Q: What is the target, and where is the site?

A: It is the RNase III domain of Rhodobacter capsulatus ribonuclease 3. The site is mostly helical, with hydrophobic side chains alongside charged ones. All structures and binding effects here are computed, not measured.

Q: The target sequence is: LSAFMDRLGHRFTTPEHLVRALTHSSLGSATRPDNQRLEFLGDRVLGLSMAEALFHADGRASEGQLAPRFNALVRKETCAAVARDIDLGAVLKLGRSEMMSGGRRKDALLGDAMEAVIAAVYLDAG

The starting nanobody, numbered sequentially, is: EVQLVESGGGLVQPGRSLTLSCAASGFTFSSNAMTWYRQAPGKQRELVAFIFLDSTDYADSVKGRFTISRDNAKNSIYLQMNSLRPEDTALYYCAALDLNPALIRRIKEYWGQGTQVTVSS

Computed backbone of the complex, before any changes:
Amino acid sequence: LSAFMDRLGHRFTTPEHLVRALTHSSLGSATRPDNQRLEFLGDRVLGLSMAEALFHADGRASEGQLAPRFNALVRKETCAAVARDIDLGAVLKLGRSEMMSGGRRKDALLGDAMEAVIAAVYLDAG
Amino acid sequence: EVQLVESGGGLVQPGRSLTLSCAASGFTFSSNAMTWYRQAPGKQRELVAFIFLDSTDYADSVKGRFTISRDNAKNSIYLQMNSLRPEDTALYYCAALDLNPALIRRIKEYWGQGTQVTVSS
């Protein structure tokens, strides 16, 4: 996990957020919360951050010009690609059935987990 | 310090080809979305091509004619421009967004100085 924090470039003061972000629903329980609520938050954090960056980058662009750029930056495939770049799959916690079906490499799982990690960074960094 | 340096612009005749380069330094290349923009005199700046990891996208006006690519070993992106038209005349900019998840609260966009492309008889 320490190696993953190095690849991510953020050292958590509250590591519990990261542990939860990396816990897929196939492994979640009452005593081991999964990443679904963090994924929900992270989707919005990503969206806000990208919209703000695009707003400032080109103050003259119309909404019609901004929307395609925004969609490219926030789509699940982009999130999965970022997750692969930092090898998120290697630290993702999955139930046995999901792990045996190749879950560590699935775009949907990696994309959701990436958004959950974004939420964890957001909560930890304040 | 972050730097983006464009090159390869020039004067070319319609129908010809030109390759633009953008060399990046000062940040991890693989965690940045890279974009070519252009701005013609009197017009708004517009996105031409976008690349992030293995994903690309293009403005409708250049699809099929322009191709964005990147070379991580050289920290560079390229724009291959084929079948150039007079309306492609513009100052072309390379831009980068640092998409590192650890910097999500402080996303910064970096810009090069631009390279002029003029398509004229």

With that binder as the baseline, what do F52R and L99V do?

A: F52 touches target T78 and V82, and L99 touches target M50. Predicted binding is about unchanged. R52 lies against target L73 and T78, perhaps using its aliphatic stem in place of the ring, while V99 retains the methionine contact.

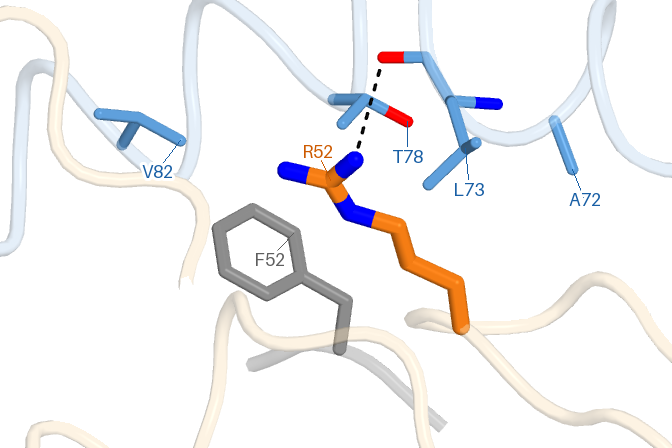
F52R near target L73, T78 and V82, with the old side chain gray, the new orange and target residues blue. Dashes in these pictures mark polar contacts in a single prediction; the text follows the consensus of the predictions, so the two can differ.

Q: And F50V with S55E?

A: F50 rests on target L73, and S55 hydrogen-bonds to target R75. This variant ranks lower, with no reliable pose. Losing the aromatic surface may contribute.

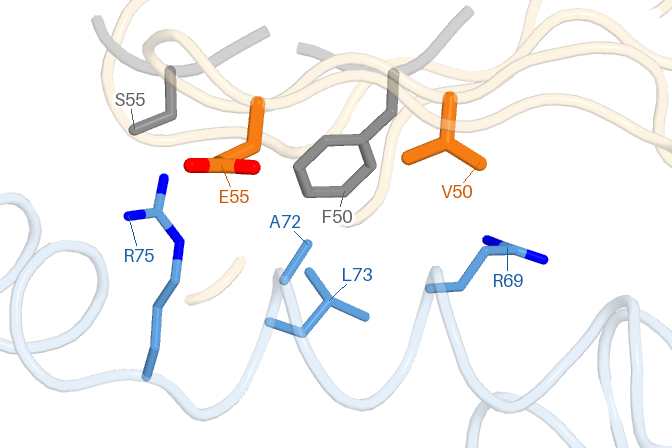
F50V and S55E near target R69, L73 and R75.

Q: What about L97F and A102G?

A: L97 meets target L73, and A102 meets target G9 and H10. The ranking hardly moves. F97 reaches target A53 and A57, and G102 makes a backbone hydrogen bond with target L8, so new contacts may offset lost ones.

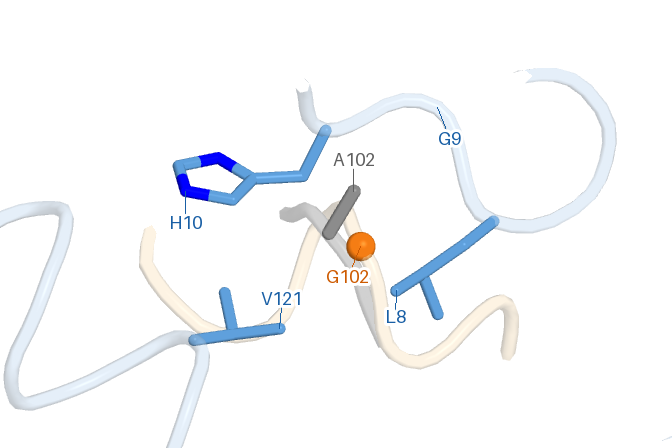
A102G beside target L8, G9 and H10.

Q: L99F with I107G?

A: Both original CDR3 residues touch target M50, and I107 also touches target S49 and A53. Predicted binding is essentially unchanged. The pose shifts, and F99 adds target L73, possibly compensating as G107 loses steady contact.

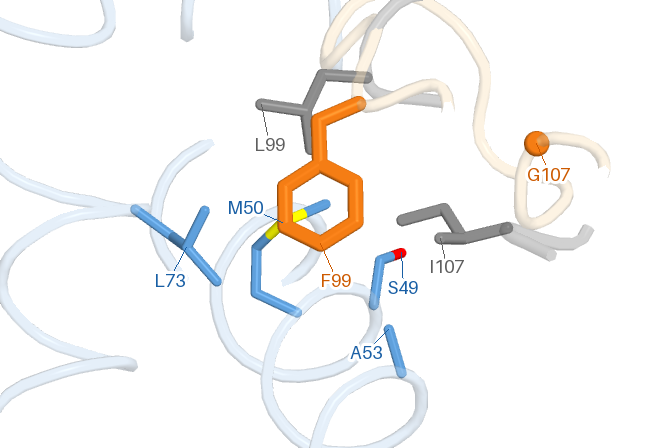
L99F and I107G near target S49, M50, A53 and L73.

Q: F50I with A102L?

A: F50 contacts target L73, while A102 sits at the target's G9 and H10 loop. Predicted binding is reduced and the pose is uncertain. The missing ring is again a suspect, though leucine could also crowd the loop.

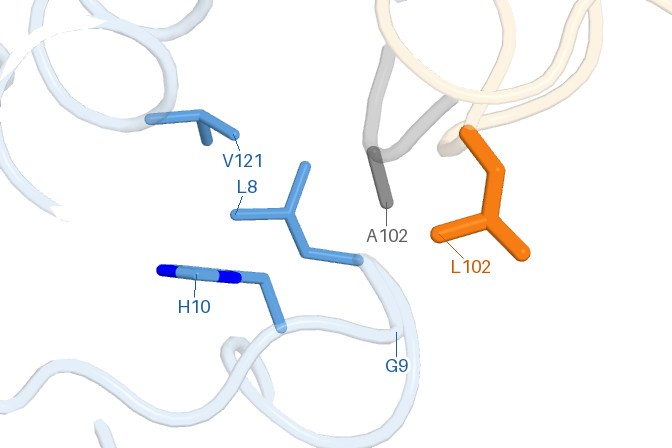
A102L beside target L8, G9 and H10.

Q: What happens with S31P and M34R?

A: Neither original CDR1 residue has a steady target contact. The variant ranks higher and becomes the baseline. P31 nestles against target A81, V82 and D85, while R34 stays unengaged. Binder F29 gains target I86, and binder S30 adds a backbone hydrogen bond to target D85. Proline may brace the loop, though its effect is not isolated.

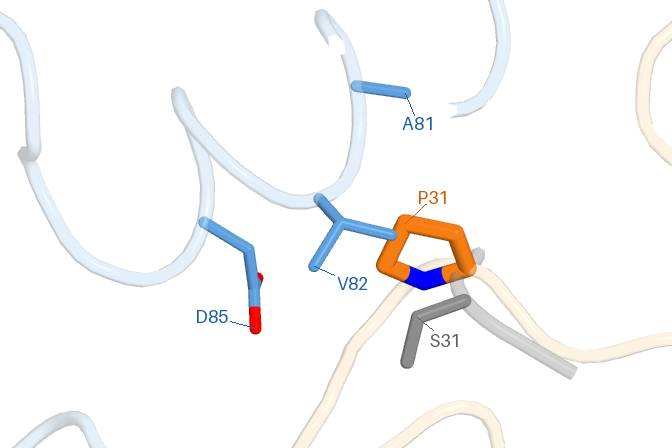
S31P near target A81, V82 and D85, with the old binder laid onto the new pose.

Q: S30G with L97F?

A: S30 hydrogen-bonds to target D85, and L97 grazes target L73. Predicted binding is sharply reduced, without a dependable pose. Since L97F was tolerated earlier, suspicion falls on glycine, which removes the hydroxyl and adds flexibility.

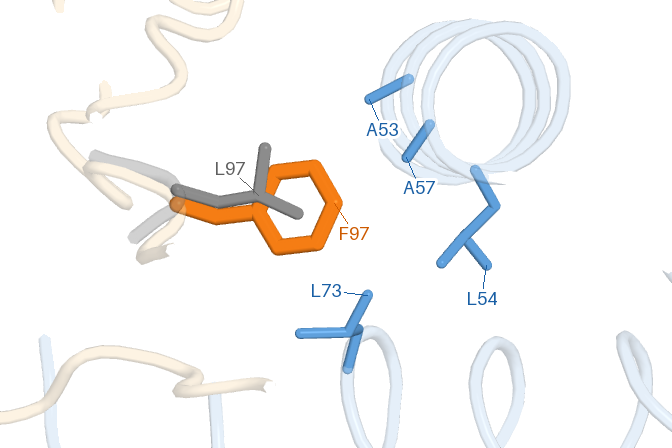
L97F near target A53, A57 and L73.

Q: F29Y with E109D?

A: F29 lies against target V82 and I86, while E109 brushes target A57. The variant ranks far lower and cannot be placed reliably. Tyrosine's hydroxyl may suit that nonpolar patch poorly.

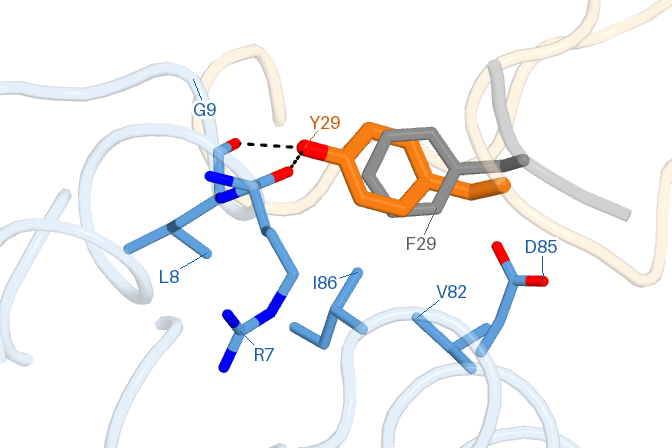
F29Y near target V82, D85 and I86.

Q: How about S30K and F50D?

A: S30 bonds to target D85, and F50 now covers target R69 and L73. Predicted binding is greatly reduced, and the pose is unresolved. Although the new charges look complementary, they probably cannot replace serine's hydrogen bonding and the ring's packing.

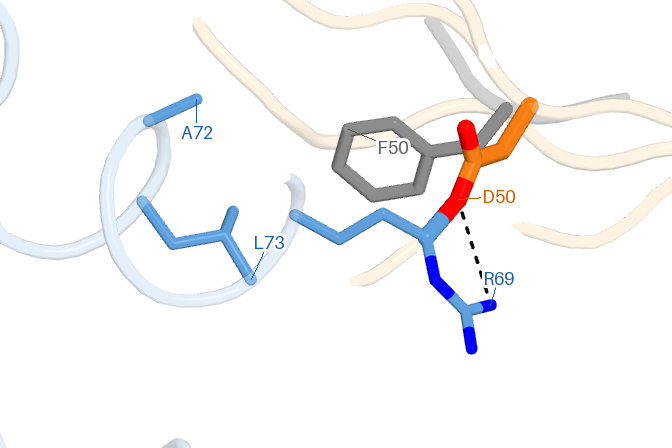
F50D near target R69, A72 and L73.

Q: A33Y with L53A?

A: A33 just reaches target L73, and L53 leans on target T78. This pair ranks much lower, with no trustworthy pose. Tyrosine may be too bulky, or alanine too small.

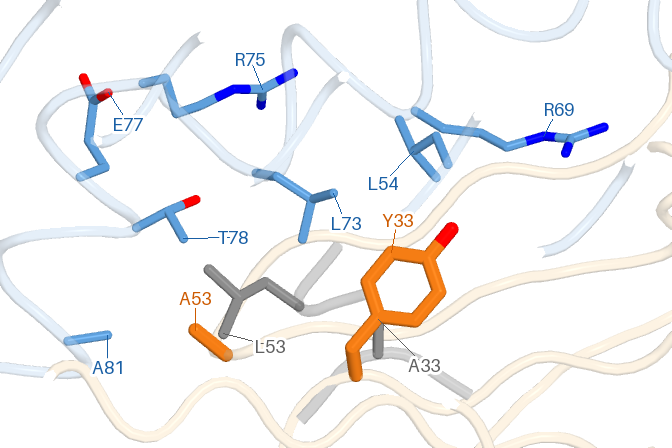
A33Y and L53A near target L73, R75 and T78.

Q: L99W with P101G?

A: L99 touches target M50 and L73, and P101 fits among target L8, V82 and M114. Predicted binding is reduced. W99 spreads across target L46, M50, T78, V82 and I118, but G101 disengages, the pose shifts and binder S30 loses target D85. The larger ring apparently cannot repay those losses.

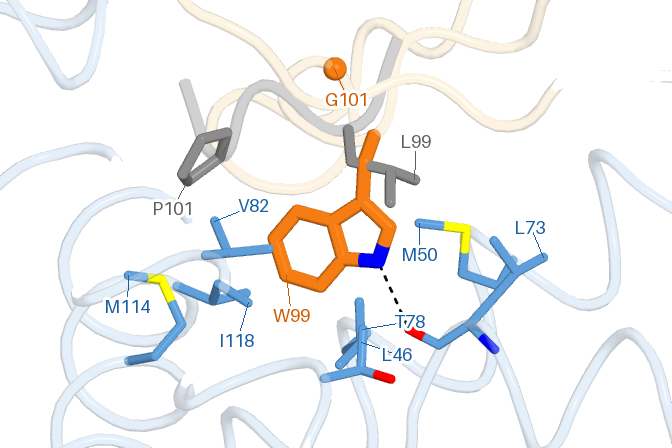
L99W and P101G near target L46, M50, V82 and M114.

Q: F52S with L53D?

A: F52 covers target A72, L73 and T78, and L53 shares that threonine. The variant ranks lower. D53 forms a salt bridge with target R75, but S52 only skims the surface and binder P31 loses its packing. The lost nonpolar contact likely outweighs the ion pair.

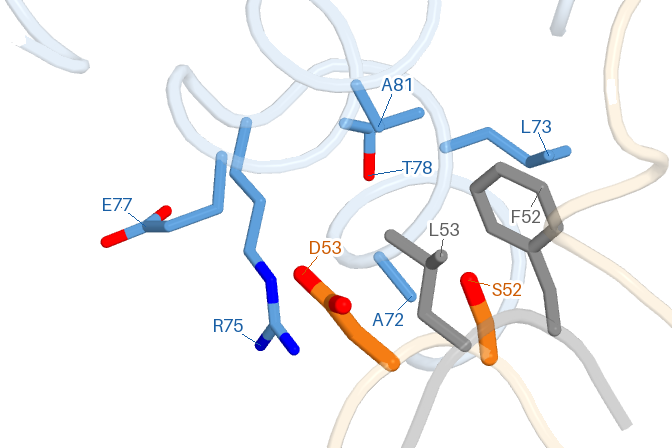
F52S and L53D near target A72, L73, R75 and T78.

Q: What do D57H and I104L do?

A: D57 forms a salt bridge with target R69, and I104 sits among target V45, L46, S49 and I118. Predicted binding is roughly unchanged. H57 meets target P68, and L104 keeps target S49 and I118, suggesting that the bridge is dispensable and a similar hydrophobe suffices.

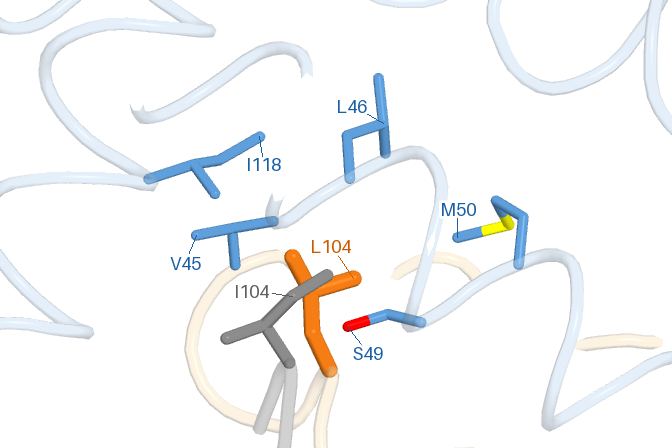
I104L among target V45, L46, S49 and I118.

Q: S30I with L99V?

A: S30 hydrogen-bonds to target D85, and L99 contacts target M50 and L73. This variant ranks far lower, with no clear pose. L99V was tolerated before, so replacing serine is the likelier cause.

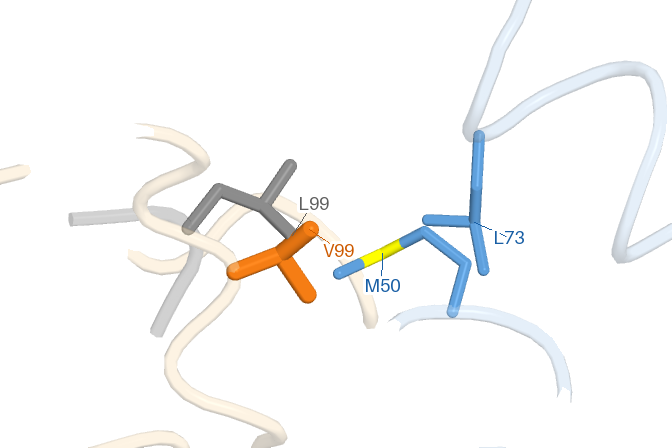
L99V beside target M50 and L73.

Q: D57E with D98E?

A: D57 pairs with target R69, while D98 has no steady partner on the target. Predicted binding is greatly improved, making this the baseline. E57 touches target P68, and E98 remains unengaged. In the binder's framework, E46 gains a salt bridge to target R60, and R45 a hydrogen bond to target A57's backbone. These may help, but the contacts don't fully explain so large a gain.

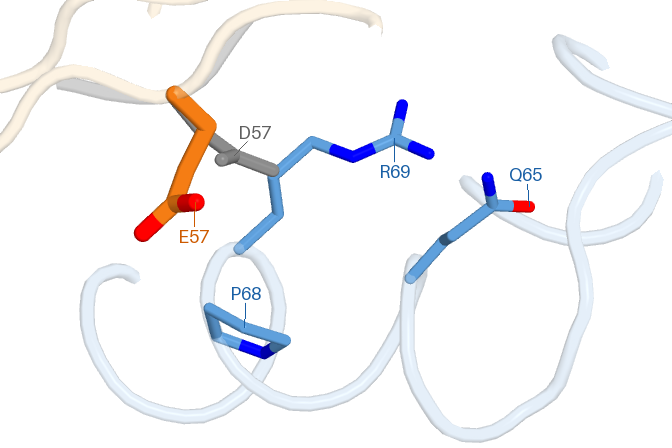
D57E near target Q65, P68 and R69.

Q: S55V with E109V?

A: S55 hydrogen-bonds to target R75, and E109 rests on target A57. The variant ranks higher, and both substitutions join the baseline. V55 settles against target A72, V109 lightly touches target A53 and A57, and binder Y37 bonds to target A57's backbone. Valine plausibly suits these small nonpolar surfaces, though neither substitution can be credited alone.

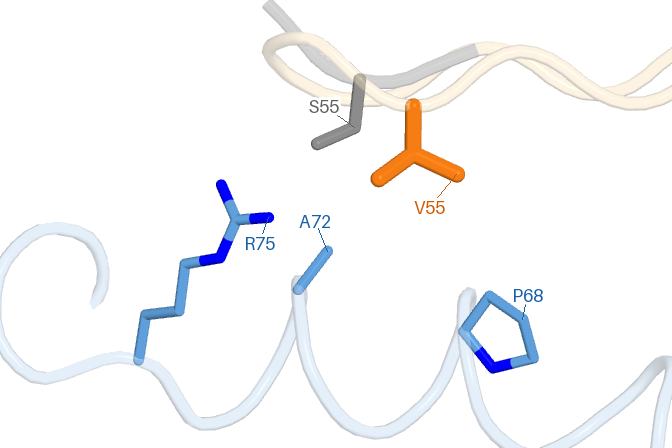
S55V near target P68, A72 and R75.

Q: I104R with R105S?

A: I104 lies among target V45, L46, S49, I118, V121 and Y122. R105 contacts target Y122, A125 and G126, hydrogen-bonding to the tyrosine's backbone. Predicted binding is strongly reduced. Neither replacement holds a steady contact, probably because arginine is ill suited to the hydrophobic patch and serine is too short.

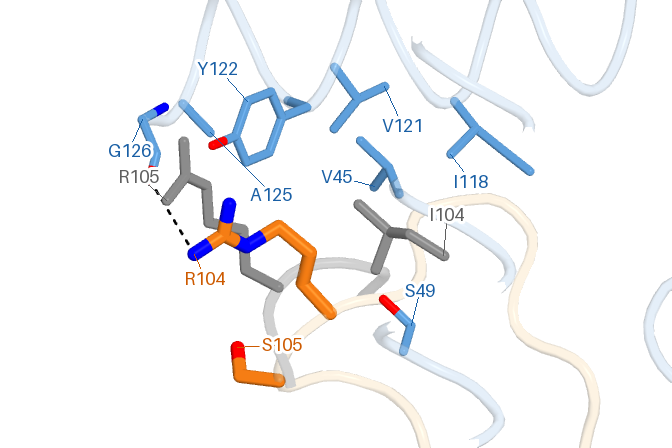
I104R and R105S near target V45, I118, Y122 and G126.

Q: Which design is best overall?

A: The one carrying S31P, M34R, S55V, D57E, D98E and E109V. It ranks far higher than the start, with a confidently modelled interface in which binder E57 forms a salt bridge with target R69.

Its sequence is: EVQLVESGGGLVQPGRSLTLSCAASGFTFSPNARTWYRQAPGKQRELVAFIFLDVTEYADSVKGRFTISRDNAKNSIYLQMNSLRPEDTALYYCAALELNPALIRRIKVYWGQGTQVTVSS

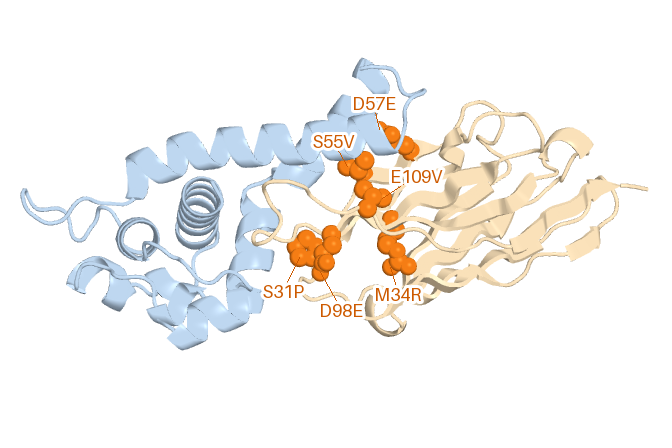
The final complex, with the target pale blue, the binder pale orange and side chains that differ from the start as orange spheres.

Q: What does this target want from a binder?

A: Because the substitutions came in pairs, individual preferences are inferences. In CDR1, the predictions favor F29 and P31 against the target helix around V82, with S30 hydrogen-bonding to target D85. In CDR2, they favor aromatic F50 and nonpolar surface at 52, 53 and 55, along target R69 to T78, with acidic D54 and E57 facing the target's arginines. In CDR3, they favor a hydrophobe at 99 beside target M50, P101 against target L8, V82 and M114, and isoleucine or leucine at 104 beside target I118, followed by R105.

They argue against replacing binder S30, F50 or P101, adding polarity at 29 or charge at 104, and trading hydrophobic packing for a salt bridge.